Q: The target is a PAAR domain-containing protein from Enterobacteriaceae, with this sequence: MMRKILCAGDVPKTGGQVLPPSAATCLIGNRQAALIGGQAFCAACGQTGIIIKAGGPYRPRYPGGEGALEFDVLQCGCQPLPKLLVVTHNQAKVEDQNQGITD

The starting antibody Fv, numbered sequentially along each chain, is: VH: QVQLQQSGPEDVKPGASVKISCKASGYSETDNYVSANWVKQSPGKGLEWLAHIFNDGPPKYNPSLKSRATLTVDKSSSTVYLELRSLTSEDSSVYYCARPNFRLLTNAMVYWGQGTTVTVSS VL: DIVMTQTPSSLPVSLGDQASISCRSSQSLLGSDGNYALEWYLQKPGQSPKLLIYKASNRLSGVPDRFSGSGSGTDFTLKISRVEAEDLGIYYCFQSRQYPRTFGAGTKLELK

Folding the sequences together gives this model.
Amino acid sequence: MMRKILCAGDVPKTGGQVLPPSAATCLIGNRQAALIGGQAFCAACGQTGIIIKAGGPYRPRYPGGEGALEFDVLQCGCQPLPKLLVVTHNQAKVEDQNQGITD
Amino acid sequence: QVQLQQSGPEDVKPGASVKISCKASGYSETDNYVSANWVKQSPGKGLEWLAHIFNDGPPKYNPSLKSRATLTVDKSSSTVYLELRSLTSEDSSVYYCARPNFRLLTNAMVYWGQGTTVTVSS
Amino acid sequence: DIVMTQTPSSLPVSLGDQASISCRSSQSLLGSDGNYALEWYLQKPGQSPKLLIYKASNRLSGVPDRFSGSGSGTDFTLKISRVEAEDLGIYYCFQSRQYPRTFGAGTKLELK
């Protein structure tokens, strides 16, 4: 599935904000691309949580690690875990399916 | 530099409804969301948190509103609305909107509107 | 509901005095991220409230350094090292750990 690249300033569905990553990524417009393992604040539970993968496993790779995508989830105090939504741009997308995966 | 502008005073009868607006302006490029808390202050009394909303997500309400309130958002105009129904004299108050800055990793209400006075008189 | 108890309700001072305002919550305000969901607001006569302190001890940018917040768990304090005329008004503590979010009853800082 084609999914938008998550960036700093994007938001959890529950409110809050994705933080700039602590390691090097790239810019989408004027915003840093976010990382799996990066942080976001969740306004509903009032806590900073960790970005974890949801959906397809394939991610862009940056010097700082794997990039996060729209609809990845925030591991915070909420149940269910809130989805992360892209609001800072409307264009940069990647495919999330593992190509050539065999079990 | 975010500014919140609220709609003007309301003078209404018991049983009526009012709809108060709160428009945000002066956004930073890093603040791509619409959010508000609503805070009530009755004459000569303290502050009471009423509700908050974030974008078009589900609002959270103080049970003290007894399901008489509805929050809505117009994202295109960066405006949040509070509708209060079935008003009584106990609803006569100043109503503030207030907005967080989530870059501070907190729900703290950083920006405040000027307040909207609602007077319910028989 | 988390009850926020402020003391004193009124605090008469002379300009230049140190002031100390207490806030106690009925439950811990600590989050699993290690932060306290406690804020201090000042409301001057005829004005909207304004934020002074968030996360119990963080001063908002532009707030003078004579204001300091401290405390942990359920017990929190706002201190003003030297009161100025512009500091007069009503101080509120506020918790956002749990819904409904709740204010303390307020502390009026006023001249003797």

A: All structures and binding effects here are computational predictions, not experimental measurements.

Q: The first step is heavy-chain Asn55→Ile + Phe102→Tyr. Asn55, in CDR-H2, grazes target Val11, while Phe102, in CDR-H3, rests against target Gly16, Phe41 and Ala43. What happens?

A: The pair scores about level with the start, which remains the baseline. Ile55 makes no lasting contact, and Tyr102 keeps the same three partners. Light-chain Arg97 gains a hydrogen bond to target Gln47, and light-chain Tyr99 meets target Ala44, with no clear net benefit.

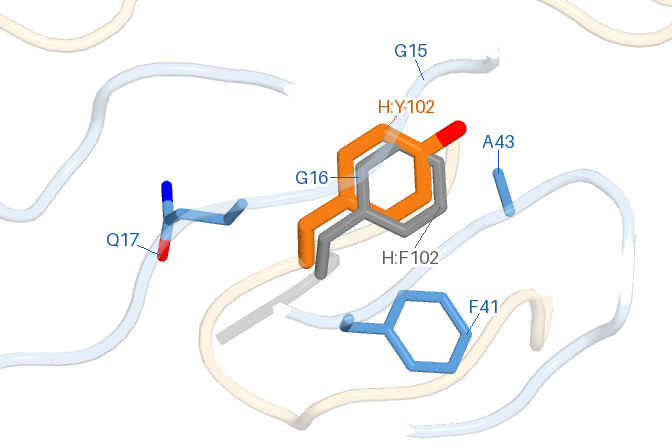
Heavy-chain Phe102→Tyr beside target Gly16, Phe41 and Ala43, with the old side chain gray, the new one orange and target residues blue. Each close-up shows one of several predicted models, with close polar atoms joined by dashes; the text follows the consensus of the predictions, so the two can differ.

Q: Next is heavy-chain Phe102→Leu + light-chain Gly31→Asp. Phe102 has those same partners, and Gly31, in CDR-L1, only brushes target Gln47.

A: This scores far below the baseline and is dropped. No reliable binding arrangement is predicted. Leucine may be a poor substitute for a flat ring, or aspartate may disturb the light-chain loop, but the effects cannot be separated.

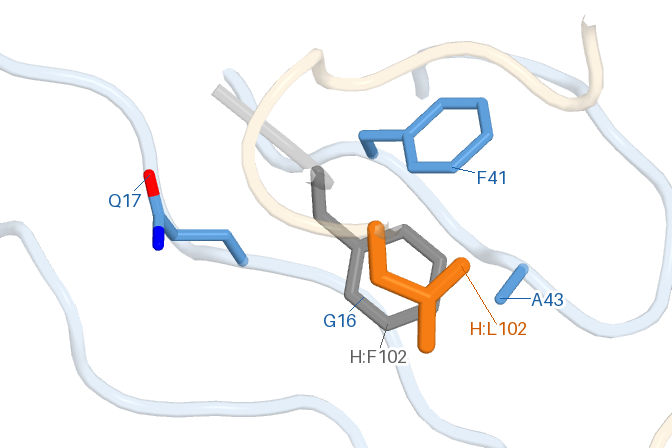
Heavy-chain Phe102→Leu with target Gly16, Gln17, Phe41 and Ala43.

Q: What about heavy-chain Leu105→Phe + Thr106→Asn, in CDR-H3? Leu105 lies against target Leu19 and Phe41, and Thr106 hardly reaches that Phe41.

A: The variant falls far below the baseline, which stands. Its placement on the target is uncertain. A bulky ring might crowd Leu19 and Phe41, though Asn106 could also be responsible.

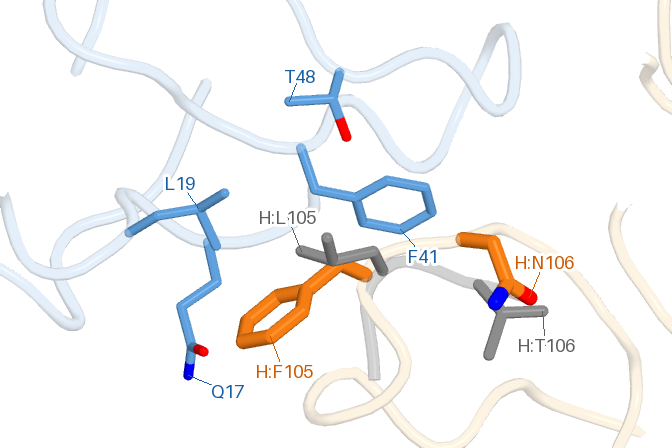
Heavy-chain Leu105→Phe + Thr106→Asn near target Leu19 and Phe41.

Q: And light-chain Asp33→Asn alone? This CDR-L1 aspartate packs against target Gln47, bonds to it through the backbone, and hydrogen-bonds to the backbone of target Thr48.

A: It scores below the baseline and is not kept. Asn33 bonds to the backbone of target Gly46 instead. Light-chain Ser32 and Arg97 each lose a hydrogen bond, and heavy-chain Asn107 loses its packing against target Phe41. Replacing a carboxylate with an amide seems to rearrange the surrounding polar network.

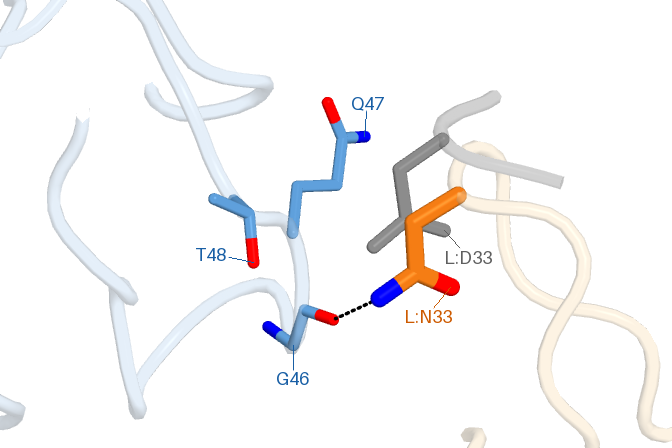
Light-chain Asp33→Asn with target Gly46, Gln47 and Thr48.

Q: Suppose heavy-chain Phe102→Tyr comes by itself, at the ring touching target Gly16, Phe41 and Ala43?

A: That scores above the baseline and replaces it. Tyr102 keeps all three contacts, while heavy-chain Glu29 loses a backbone hydrogen bond to target Arg31. Tyrosine preserves the flat ring and adds a hydroxyl, but the contacts do not explain the gain. The comparison suggests that Ile55 offset this benefit in the first step.

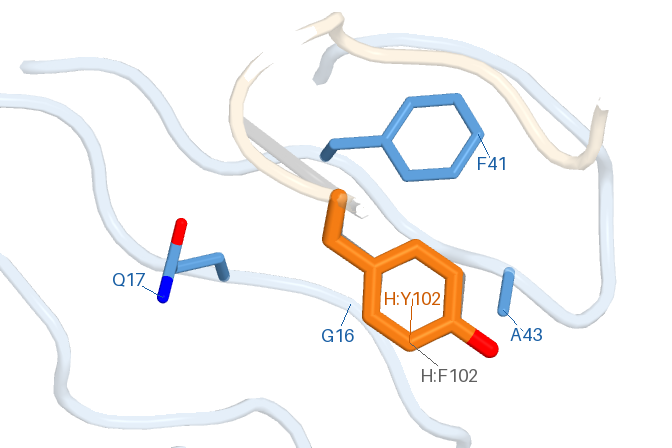
Heavy-chain Phe102→Tyr against target Gly16, Gln17, Phe41 and Ala43.

Q: Now take heavy-chain Asp31→Tyr + Phe54→Ile. Asp31, in CDR-H1, skims target Gln17, and Phe54, in CDR-H2, covers target Val11 and Gly15.

A: The result is below the baseline, so neither stays. Tyr31 reaches target Val11 and Val87, but Ile54 only grazes target Thr14, Gly15 and Ala43. Heavy-chain Thr30 also loses its backbone bond to target Gln17. A ring can lie close against glycine, and branched isoleucine may fit less well, though neither mutation is isolated.

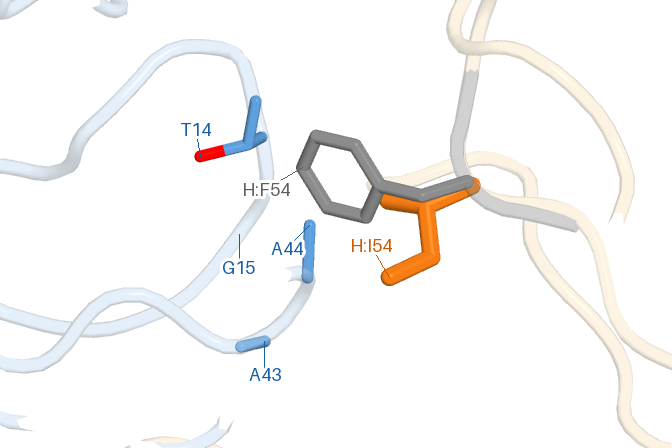
Heavy-chain Phe54→Ile near target Thr14, Gly15 and Ala43, with the old binder laid onto the new pose.

Q: How does heavy-chain Arg103→Leu + light-chain Asp33→Pro fare? Arg103, in CDR-H3, makes a backbone hydrogen bond to target Gln17. Asp33 contacts target Gln47 and bonds to the backbone of target Thr48.

A: Scoring above the baseline, this pair is carried forward. Leu103 packs against Gln17, and heavy-chain Tyr33 gains contact with target Val11. Pro33 has no persistent partner, light-chain Ser32 loses its hydrogen bonds to Gln47, and heavy-chain Thr30 leaves target Arg31.

Better heavy-chain packing may outweigh those losses, or proline may stiffen its loop usefully. Either way, the aspartate's bonds are dispensable in this combination, even though asparagine did poorly there.

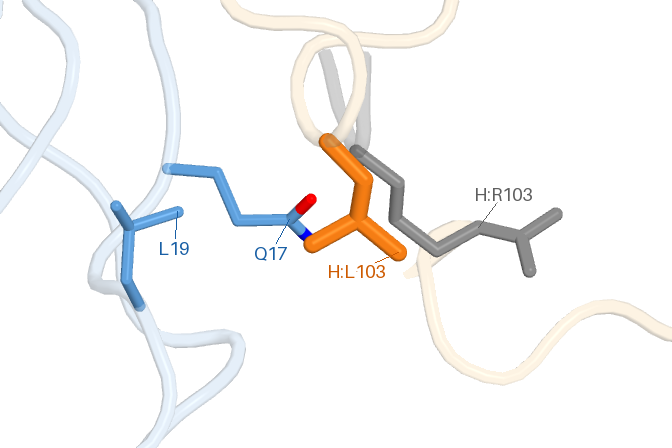
Heavy-chain Arg103→Leu with target Gln17 and Leu19.

Q: Then comes heavy-chain Tyr33→Phe + Leu105→Thr. Tyr33, in CDR-H1, leans on target Val11, and Leu105 on target Leu19 and Phe41.

A: This variant scores above the baseline and takes its place. Phe33 touches both Val11 and target Gln17, Thr105 retains both of leucine's partners, and heavy-chain Tyr102 now reaches Gln17 too. Removing a hydroxyl and shortening a side chain may let the loops settle closer, though the credit cannot be divided.

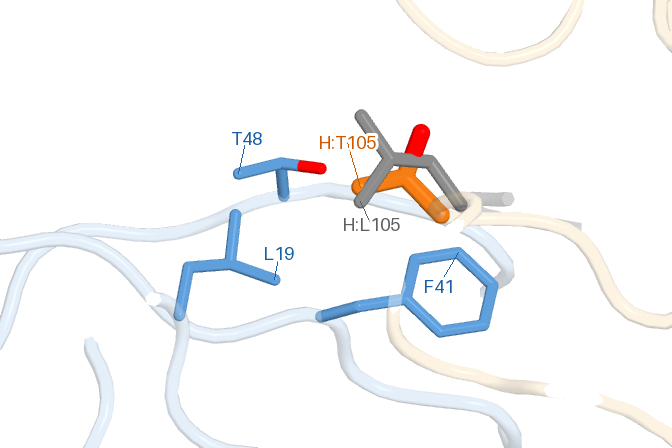
Heavy-chain Leu105→Thr beside target Leu19, Phe41 and Thr48.

Q: What does heavy-chain Glu29→Met do? This CDR-H1 glutamate now has only slight contact with target Gln17 and Arg31.

A: It scores roughly the same as the baseline, so glutamate stays. Met29 makes a backbone hydrogen bond to Gln17, which needs no particular side chain. The negative charge apparently contributes little, despite the nearby arginine.

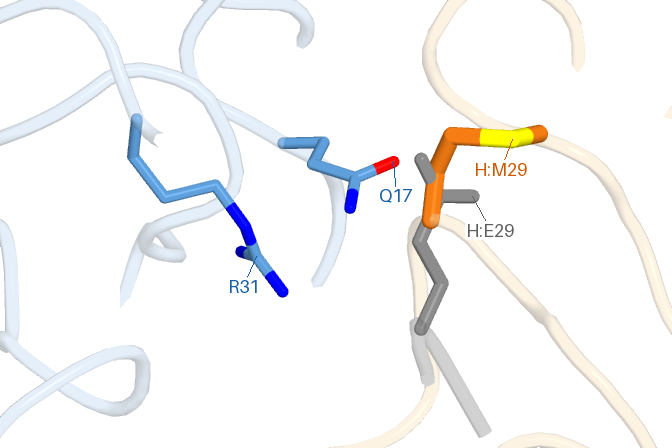
Heavy-chain Glu29→Met near target Gln17 and Arg31.

Q: Consider heavy-chain Phe33→Pro + Tyr102→Thr. Phe33 sits on target Val11 and Gln17, and Tyr102 spans target Gly16, Gln17, Phe41 and Ala43.

A: Together they score far below the baseline and are discarded. The prediction gives no trustworthy complex. Losing two rings probably removes much of the packing surface, and proline may also distort CDR-H1.

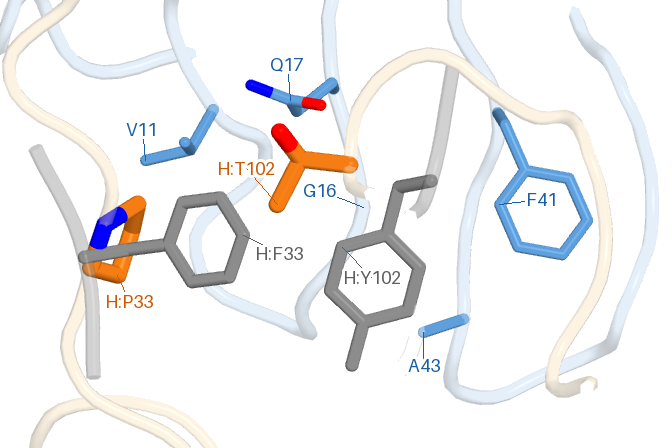
Heavy-chain Phe33→Pro + Tyr102→Thr, laid onto the earlier design's pose, with target Val11, Gly16, Gln17, Phe41 and Ala43.

Q: And heavy-chain Phe33→His + Asn101→Thr? Phe33 again starts on target Val11 and Gln17, while Asn101, in CDR-H3, just grazes that Gln17.

A: The baseline holds, with this variant far below it. Neither new residue keeps a stable target contact, and heavy-chain Asn32 loses target Val87. Histidine's smaller, polar ring may suit valine poorly, while Thr101 could alter the shape of its loop.

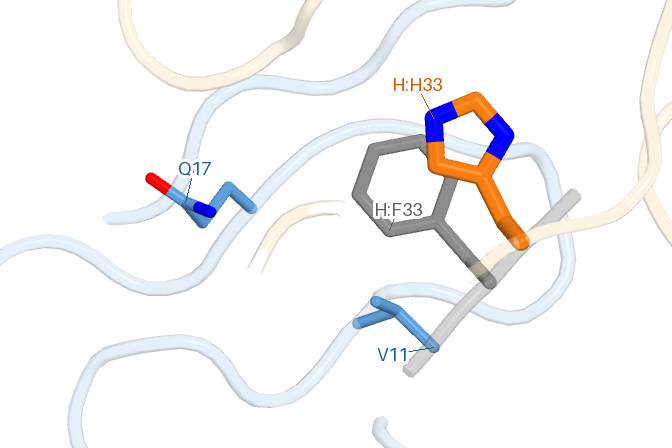
Heavy-chain Phe33→His with target Val11 and Gln17.

Q: How about heavy-chain Phe33→Asn + Phe54→Tyr? Both rings touch target Val11, with Phe33 also on target Gln17 and Phe54 on target Gly15.

A: The score lands far below the baseline, and both phenylalanines remain. Asn33 keeps only Val11, and Tyr54 only Gly15. Both mutations add polarity around a hydrophobic residue, a plausible cost that cannot be assigned to either alone.

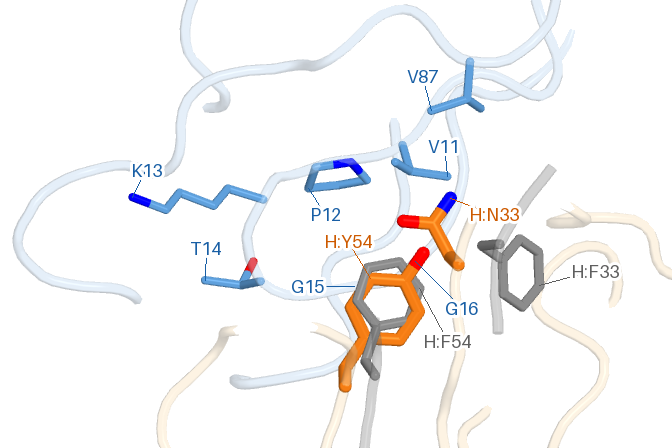
Heavy-chain Phe33→Asn + Phe54→Tyr around target Val11, Gly15 and Val87.

Q: What follows from heavy-chain Thr105→Phe alone, where threonine meets target Leu19 and Phe41?

A: It scores far below the baseline and is set aside. Phe105 keeps both partners and adds target Gln17, but heavy-chain Phe33 loses both Gln17 and target Val11. The large ring seems to gain local contact by displacing packing elsewhere. Crowding would also fit the earlier variant containing Phe105.

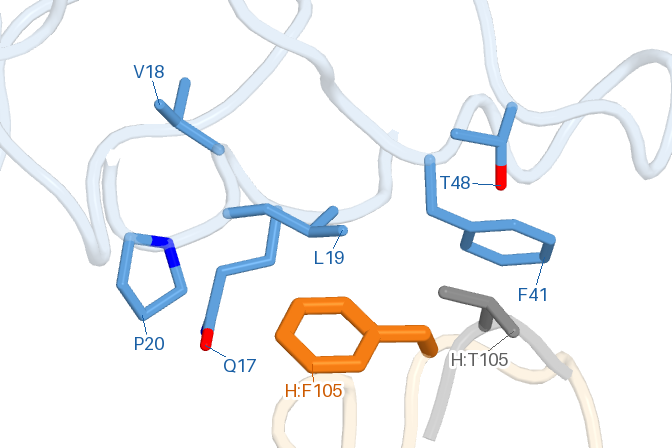
Heavy-chain Thr105→Phe among target Gln17, Leu19 and Phe41.

Q: Take heavy-chain Glu29→Tyr + Thr105→Leu. Glu29 lightly touches target Gln17 and Arg31, and Thr105 rests on target Leu19 and Phe41.

A: This pair comes in below the baseline and is not adopted. Tyr29 packs against Arg31 and forms a backbone hydrogen bond with it, while Leu105 keeps threonine's partners. The contacts do not explain the decline. It fits a preference for a small residue at 105, but Tyr29 may be the cause.

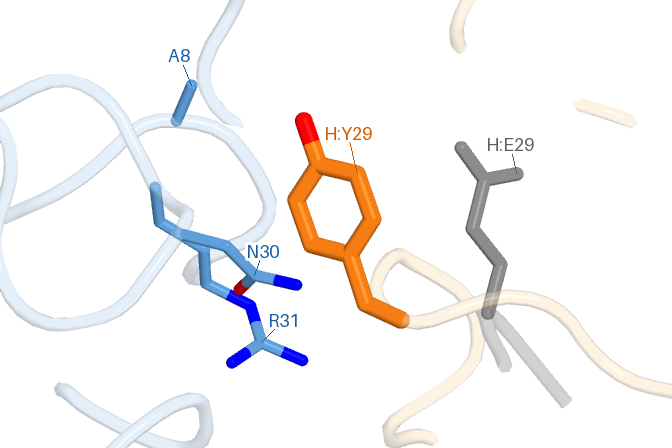
Heavy-chain Glu29→Tyr near target Asn30 and Arg31, with the old binder laid onto the new pose.

Q: And heavy-chain Phe54→Pro + Asn107→Leu? Phe54 covers target Val11 and Gly15. Asn107, in CDR-H3, packs against target Phe41 and Ala43 and hydrogen-bonds to the Ala43 backbone.

A: It scores far below the baseline, which is unchanged. No dependable complex emerges. Proline removes the ring and leucine cannot make asparagine's side-chain hydrogen bond, so either loss could matter.

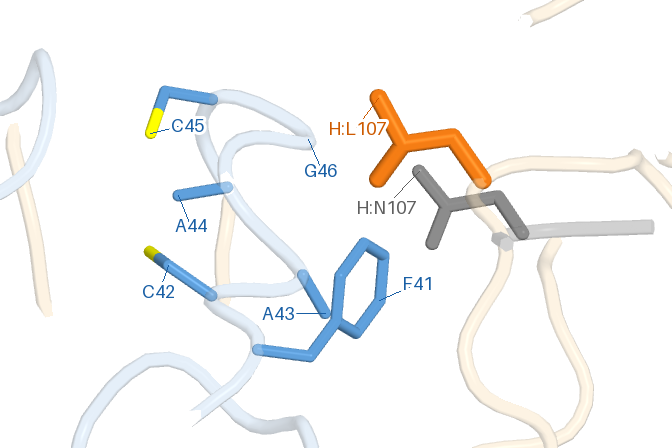
Heavy-chain Asn107→Leu beside target Phe41, Ala43 and Ala44.

Q: Which design is best overall?

A: The one combining heavy-chain Tyr33→Phe + Phe102→Tyr + Arg103→Leu + Leu105→Thr with light-chain Asp33→Pro. It scores far above the start, and its interface is predicted with confidence.

Its sequence is: VH: QVQLQQSGPEDVKPGASVKISCKASGYSETDNFVSANWVKQSPGKGLEWLAHIFNDGPPKYNPSLKSRATLTVDKSSSTVYLELRSLTSEDSSVYYCARPNYLLTTNAMVYWGQGTTVTVSS VL: DIVMTQTPSSLPVSLGDQASISCRSSQSLLGSPGNYALEWYLQKPGQSPKLLIYKASNRLSGVPDRFSGSGSGTDFTLKISRVEAEDLGIYYCFQSRQYPRTFGAGTKLELK

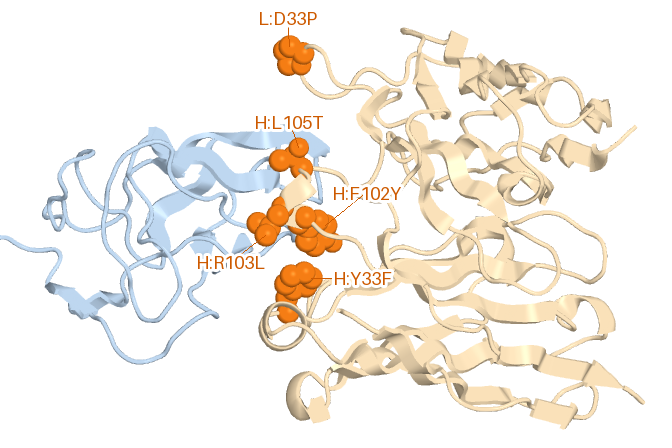
The whole final complex, with the target pale blue, the binder pale orange and side chains that differ from the start as orange spheres.

Q: What does this target want from a binder?

A: The predictions favor close packing, mostly by the heavy chain. There, Phe33 and Phe54 supply nonpolar rings around target Val11, and Tyr102 spans target Gly16, Gln17, Phe41 and Ala43. Leu103 packs and makes a backbone bond at target Gln17, and compact Thr105 fits against target Leu19 and Phe41. Asn107 offers an amide to the backbone of target Ala43. Heavy-chain Asn32 on target Val87 and light-chain Ser32 on target Gln47 complete the interface.

The predictions argue against a bulky ring at heavy-chain 105 and asparagine at light-chain 33. They also disfavor giving up the heavy-chain rings at 33, 54 and 102, or making the first two more polar, although that evidence comes from paired mutations. An added contact is not enough in itself: the favored side chains fit while leaving the other heavy-chain loops seated on the target.